Redesigning a nanobody against a ParB/Sulfiredoxin domain-containing protein

The target, a ParB/Sulfiredoxin domain-containing protein from the Terrabacteria group, or possibly one domain of it: MRREDLVTHDAQIARVHEIMAVYESMGIAVQYSLRGVPLHDLIATQDAIEREKYPLVLQHVRDGDLNVPIIVEEHFIDDAEVRYVLDGHCRTRAMIELGHSRIEAYVLFSPAGTFNSNFIAVARKYGNIRVKDLKMV

The starting nanobody: QVQLVESGGALVQPGGSLRLSCAASGFPVSIFNMRWYRQAPGKEREWVAGMYPFGDSTSYEDSVKGRFTISRDDARNTVYLQMNSLKPEDTAVYYCNVEGFGDYWGQGTQVTVSS

Here is the predicted structure of the unmutated complex.
């Protein structure tokens, strides 16, 4: 992964709005906030980390070249906050490996606390695996 | 309405190349897991390649790694599978699949590799 292939802050905000537009088309009101979130309980919406890509992402995170917030979807399930990573699985894994406890995220949420989410369904299909536990392939 | 339409399947000689297309409608391909599967006669459908949201990661079944490349064109809402160095064992119906916006499949496109 070359430096020019890194996601930019502007691209990440555009991704947030693209996701929100899909929810709007389904009649689901979703908001976002930018804030730090705990790392170790984040649930994956993909089933693996790309082995070839990860060392490059790790190096850029370590060097401070890749500090763009991840994207998560936040729900209250059984009175607990549950967060699903929509974008940034490698960045999340890298921050964990570097010993951080928190990561900056665009947090998508509903004022109602939860909503019908396609990403919850994907995460469930993969066994609600936490990003820290994803295999590398 | 979600629709996936595969195209580009053909008869080619061993060592040849093809590019398959999957035109999607009803959802943006950029934010869902897009995948290619194939099914040879008398076999179960098998996963071939996947692309995660925003194109940040791709993955491949071992027998196609280095020969096949998944890609997409967000402006056309289309996913591609570039297949190089084709072998007779690549002969199959190829299917496009979206995961996370339901579990939808295309009708498939036939690829035949024969000398």
């Amino acid at each position: 992964m070359r430096r020019e292939d890194l996601v930019t802050h502007d691209a990440q905000i555009a991704r947030v709005h693209e996701i929100m537009a899909v929810y709007e088309s389904m009649g689901i009101a979703v908001q976002y906030s930018l804030r730090g979130v705990p790392l170790h309980d984040l649930i994956a919406t993909q089933d693996a980390i790309e082995r070839e890509k990860y060392p490059l992402v790790l190096q850029h995170v370590r060097d401070g070249d890749l500090n763009v917030p991840i994207i998560v979807e936040e729900h209250f399930i059984d009175d607990a906050e549950v967060r699903y990573v929509l974008d940034g699985h490698c960045r999340t894994r890298a921050m964990i490996e570097l010993g951080h406890s928190r990561i900056e995220a665009y947090v998508l949420f509903s004022p109602a606390g939860t909503f019908n989410s396609n990403f919850i369904a994907v995460a469930r299909k993969y066994g609600n695996i936490r990003v820290k536990d994803l295999k590398m392939v | 309405q979600v629709q996936l339409v595969e195209s580009g399947g053909a008869l080619v000689q061993p060592g040849g190349s093809l590019r398959l297309s999957c035109a999607a409608s009803g959802f943006p391909v950029s934010i869902f897991n897009m995948r290619w599967y194939r099914q040879a006669p008398g076999k179960e459908r098998e996963w071939v390649a996947g692309m995660y949201p925003f194109g940040d990661s791709t993955s491949y079944e071992d027998s196609v790694k280095g020969r096949f490349t998944i890609s997409r064109d967000d402006a056309r809402n289309t996913v591609y599978l570039q297949m190089n160095s084709l072998k007779p064992e690549d002969t199959a119906v190829y299917y496009c699949n979206v995961e996370g916006f339901g579990d939808y499949w295309g009708q498939g496109t036939q690829v035949t590799v024969s000398s």

The site includes the target's helical residues R15, E18, I19, V22, K125 and Y126, with D87 on a strand and Q46 and D47 in a loop. The nanobody meets it with all three CDR loops. Numbering runs sequentially along each chain, without an antibody scheme.

All structures and binding outcomes here are computed, and none is measured. Each substitution is made in the nanobody and judged against the incumbent, the best design so far, which is initially the starting sequence.

What does E99Q do in CDR3? It is predicted to diminish binding. Glutamine keeps the hydrogen bond to the target's Y126 but no longer packs against that ring, and being neutral it cannot form a salt bridge with the target's K125. The binder's D103 pairs with that lysine instead, apparently without making up the loss.

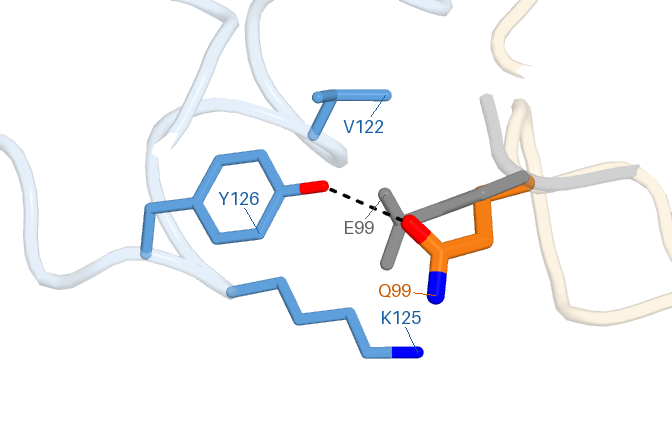
E99Q beside target V122, K125 and Y126, with the old side chain gray, the new one orange and target residues blue. Dashes in these pictures mark polar contacts in a single prediction; some don't hold up in repeat predictions, and the text doesn't count them.

How does F54L fare in CDR2? This design is expected to be a weaker binder. Phenylalanine lies against the target's R15, I19 and D87, whereas leucine touches I19 and L86. The binder's D56 also loses its salt bridge to target R15. A broad, flat ring may suit this spot better than a branched chain.

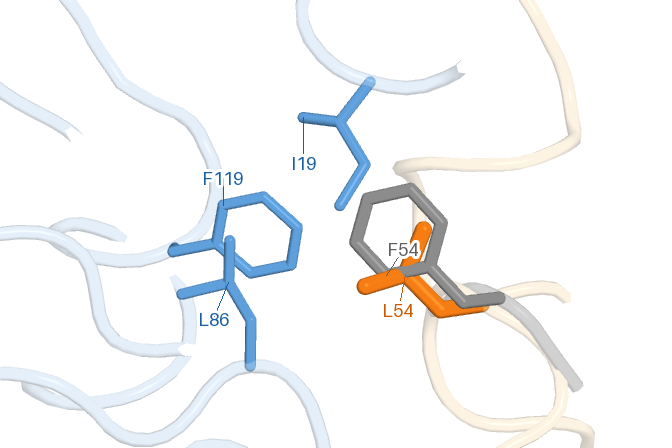
F54L near target I19, L86 and F119, with the old binder laid onto the new pose.

What about the polar substitution F54Q? It is expected to hurt. Glutamine hydrogen-bonds to the target's D87 but gives up the ring's packing, and the bridge from binder D56 to target R15 again disappears. The polar contact seems a poor trade for the nonpolar surface.

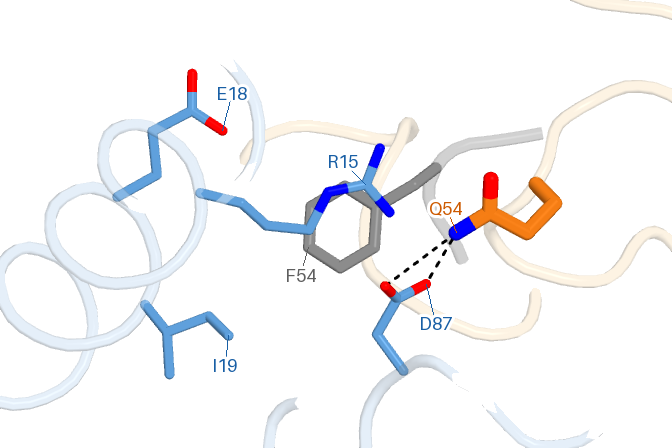
F54Q with target R15, E18, I19 and D87.

What follows from N33M in CDR1? The design is less likely to bind, by the model. Asparagine hydrogen-bonds to the target's Y126, while the longer, nonpolar methionine finds no lasting contact. Binder I31 also stops packing against target I19 and D56 loses its salt bridge, so the disturbance may extend beyond one bond.

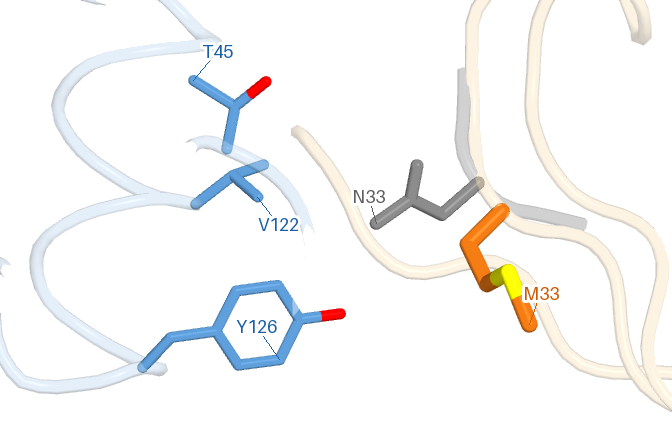
N33M with target T45, V122 and Y126.

What is the effect of I31V, also in CDR1? It is predicted to boost binding, and the design becomes the incumbent. Valine, a methyl group smaller, keeps the target's E18 and V22 but lets go of I19. The binder's F32 now packs against target V22 and F119, though N33 loses its hydrogen bond. The smaller side chain may let the loop settle more snugly.

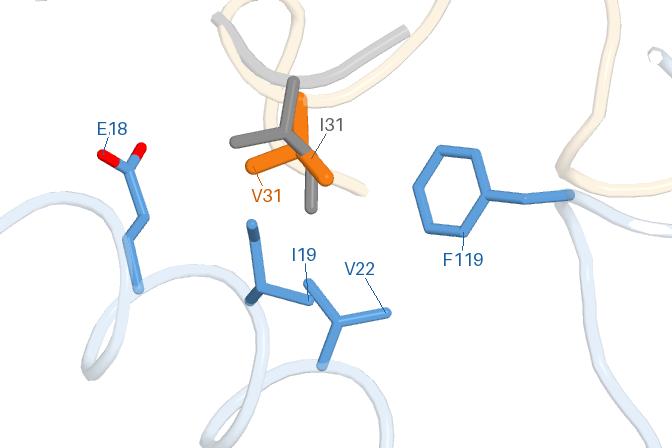
I31V with target E18, I19, V22 and F119.

With V31 in place, how does E99Q turn out? It is predicted to be harmful. The hydrogen bond to the target's Y126 survives, but the salt bridge to K125 and the packing against V122 go. A new bridge from binder R35 to target D47 does not appear to compensate.

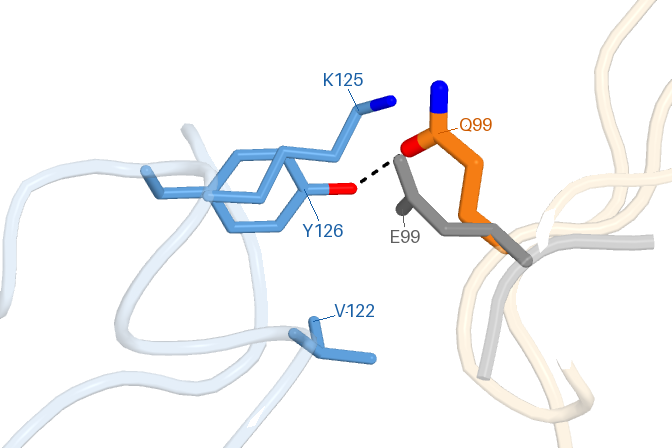
E99Q with target V122, K125 and Y126.

What happens with V31L? A weaker binder is expected. Leucine adds the target's I19 to the E18 and V22 that valine touches, yet binder D56 loses its bridge to target R15 and binder E99 leaves target V122. As with isoleucine, the extra bulk may come at the expense of the fit elsewhere.

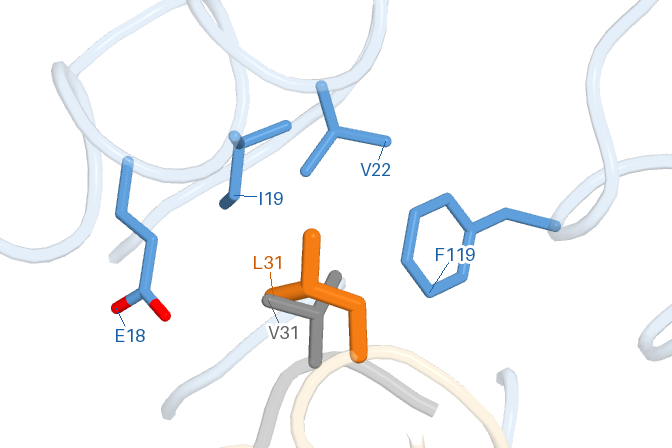
V31L with target E18, I19, V22 and F119.

How does F54H compare? The design is far less likely to bind, by the model. Its placement on the target is too uncertain for contacts to be read. Histidine is aromatic but smaller and more polar than phenylalanine, which suggests that a ring alone is not enough against the target's R15, I19 and D87.

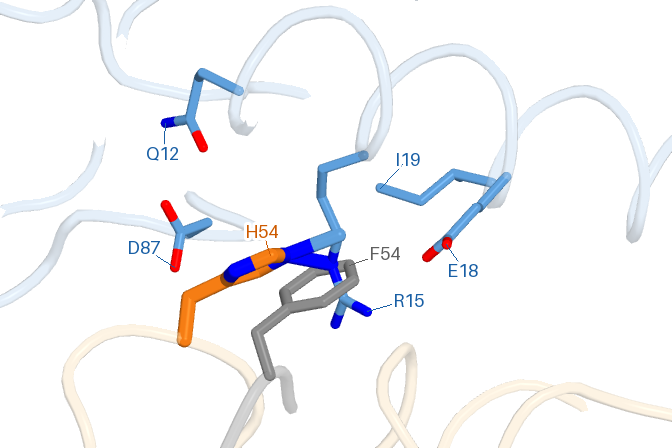
F54H with target Q12, R15, E18, I19 and D87.

What does S30R bring to CDR1? It is expected to help, and it joins V31 in the incumbent. Serine hydrogen-bonds to the target's E18, whereas arginine packs against that glutamate and forms a salt bridge with it. This pairing probably outweighs both the nearby positive charge of target R15 and the contact that binder V31 loses with E18.

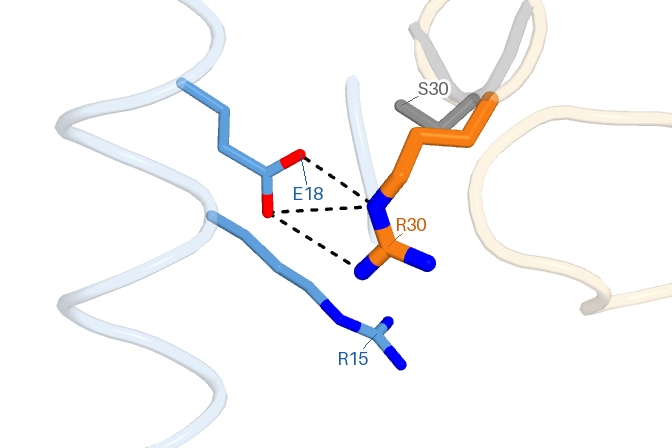
S30R with target R15 and E18.

Does D103E in CDR3 matter? It is predicted to be harmless, with no clear gain, and is not kept. Aspartate has no stable contact, while the longer glutamate reaches the target's K125 and forms a salt bridge. Binder E99 already pairs with that lysine, so another partner may add little.

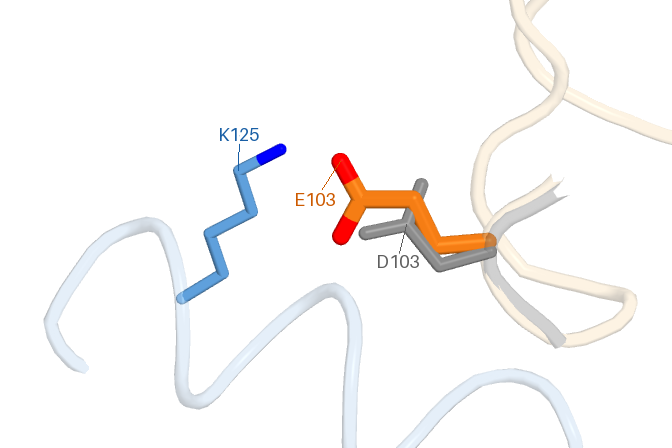
D103E with target K125.

How does V31L behave next to R30? It is predicted to diminish binding sharply. Valine here touches only the target's V22, and leucine extends to E18 and I19, but the binder's F32 loses its packing against target V22 and F119. Leucine seems to gain its own contacts at its neighbor's expense.

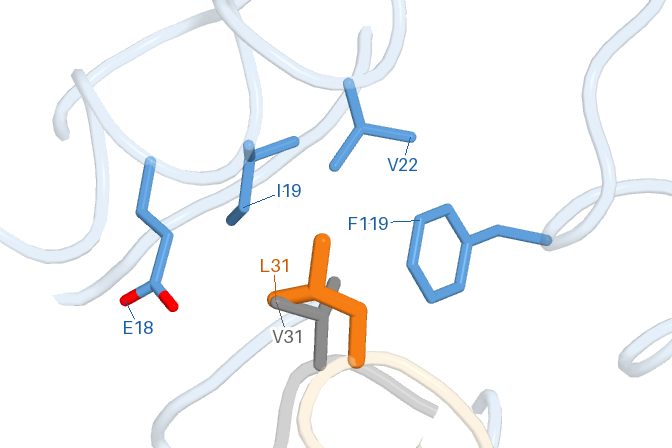
V31L with target E18, I19, V22 and F119.

What comes of E99Y? It is expected to hurt. Tyrosine packs against the target's V122, K125 and Y126, and a backbone hydrogen bond links it to N118, but glutamate's salt bridge to K125 and hydrogen bond to Y126 are gone. Binder F32 also leaves target F119, and binder D56 loses target R15. The added bulk apparently does not repay these losses.

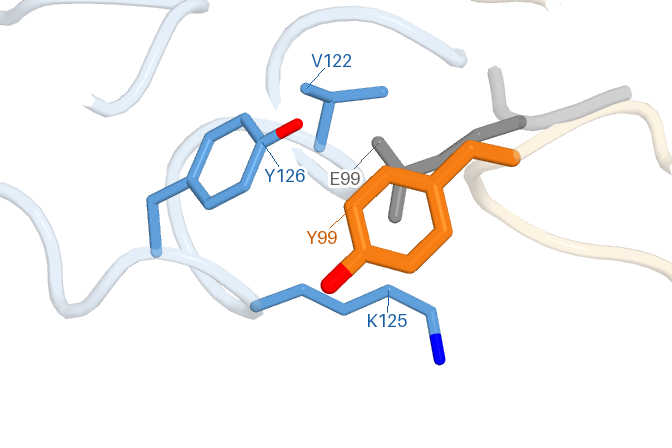
E99Y with target V122, K125 and Y126.

What does F101M change in CDR3? The design is about as likely to bind, by the model, and the incumbent stands. Phenylalanine packs against the target's V22 and M26, while methionine only grazes V22 and N118. Since so little changes in the prediction, this ring is probably not a main anchor.

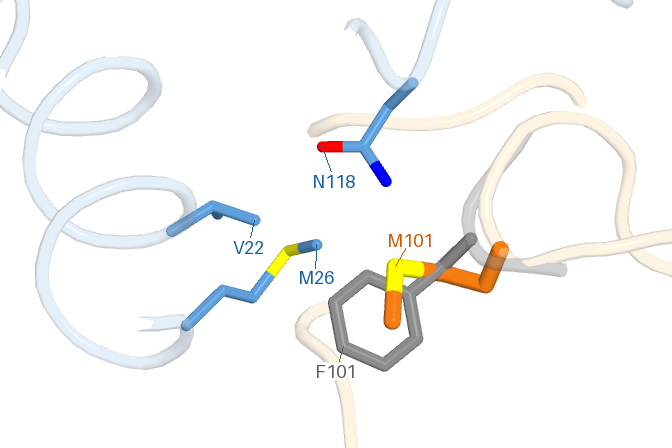
F101M with target V22, M26 and N118.

How does S59I in CDR2 perform? It is expected to give a stronger binder, and it is carried forward with R30 and V31. Serine makes no persistent contact, but isoleucine packs against the target's V137, a natural nonpolar match. Binder R35 also gains a salt bridge to target D47, and binder Y52 hydrogen-bonds to the backbone of target D47 and A48. The new packing may steady this side of the interface.

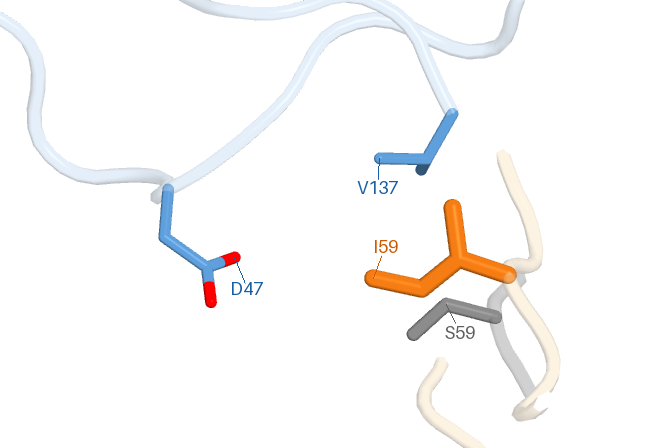
S59I with target D47 and V137.

What is the result of P53L in CDR2? It is predicted to be neither helpful nor harmful, so proline stays. Leucine reaches the target's L86 and F119, where proline has no regular contact. However, binder N33 loses its hydrogen bond to target Y126, and binder Y52 loses its bonds to the target backbone. The gains and losses may cancel.

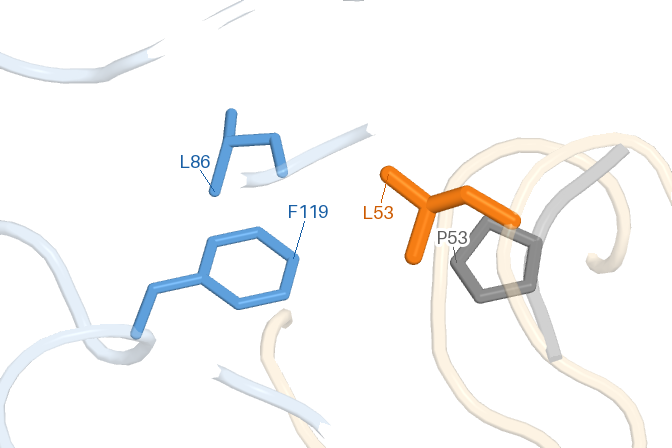
P53L with target L86 and F119.

And E99Q, now that R30 and I59 are present? It is predicted to leave binding about the same, and is not adopted. The salt bridge to the target's K125 goes, while glutamine keeps the hydrogen bond to Y126 and adds packing against it. The improved interface may depend less on this charge, though the contacts do not settle why the earlier penalty disappears.

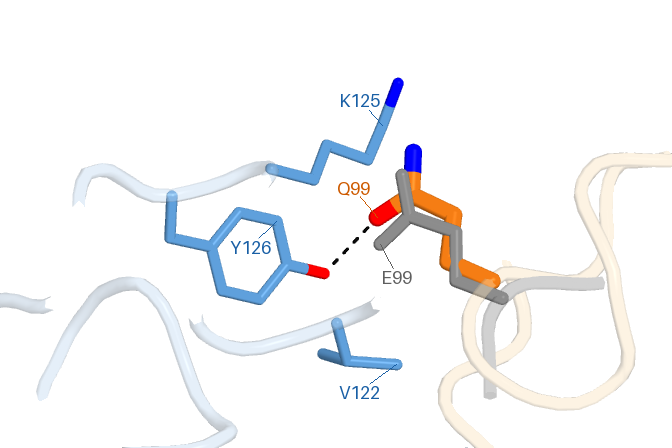
E99Q with target V122, K125 and Y126.

The best design overall carries S30R+I31V+S59I. It is expected to be a much stronger binder than the starting nanobody, and its modelled interface is confident.

Its sequence: QVQLVESGGALVQPGGSLRLSCAASGFPVRVFNMRWYRQAPGKEREWVAGMYPFGDSTIYEDSVKGRFTISRDDARNTVYLQMNSLKPEDTAVYYCNVEGFGDYWGQGTQVTVSS

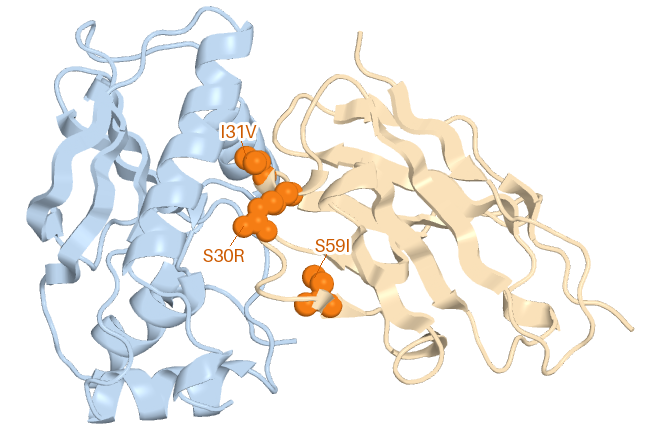
The whole final complex, with the target pale blue, the binder pale orange and the side chains that differ from the start as orange spheres.

What does this target want from a binder? In CDR1, the predictions favor arginine at 30 to pair with target E18, and a compact valine at 31 against target V22, with F32 packing on target V22 and F119. Asparagine at 33 offers a hydrogen bond to target Y126. In CDR2, they favor phenylalanine at 54 against target R15, I19 and D87, and nonpolar isoleucine at 59 against target V137. The binder's R35 and Y52 hold the target's loop around D47, and binder D56 bridges to target R15, a link lost in several designs predicted to be weaker. In CDR3, glutamate at 99 is the safest choice for target K125 and Y126, although glutamine is tolerated in the best design.

The predictions argue against larger side chains at binder position 31, methionine at 33, tyrosine at 99, and leucine, glutamine or especially histidine at 54. Positions 53, 101 and 103 tolerate the substitutions tried without a clear gain, so a new contact is best judged together with what the rest of the interface gives up for it.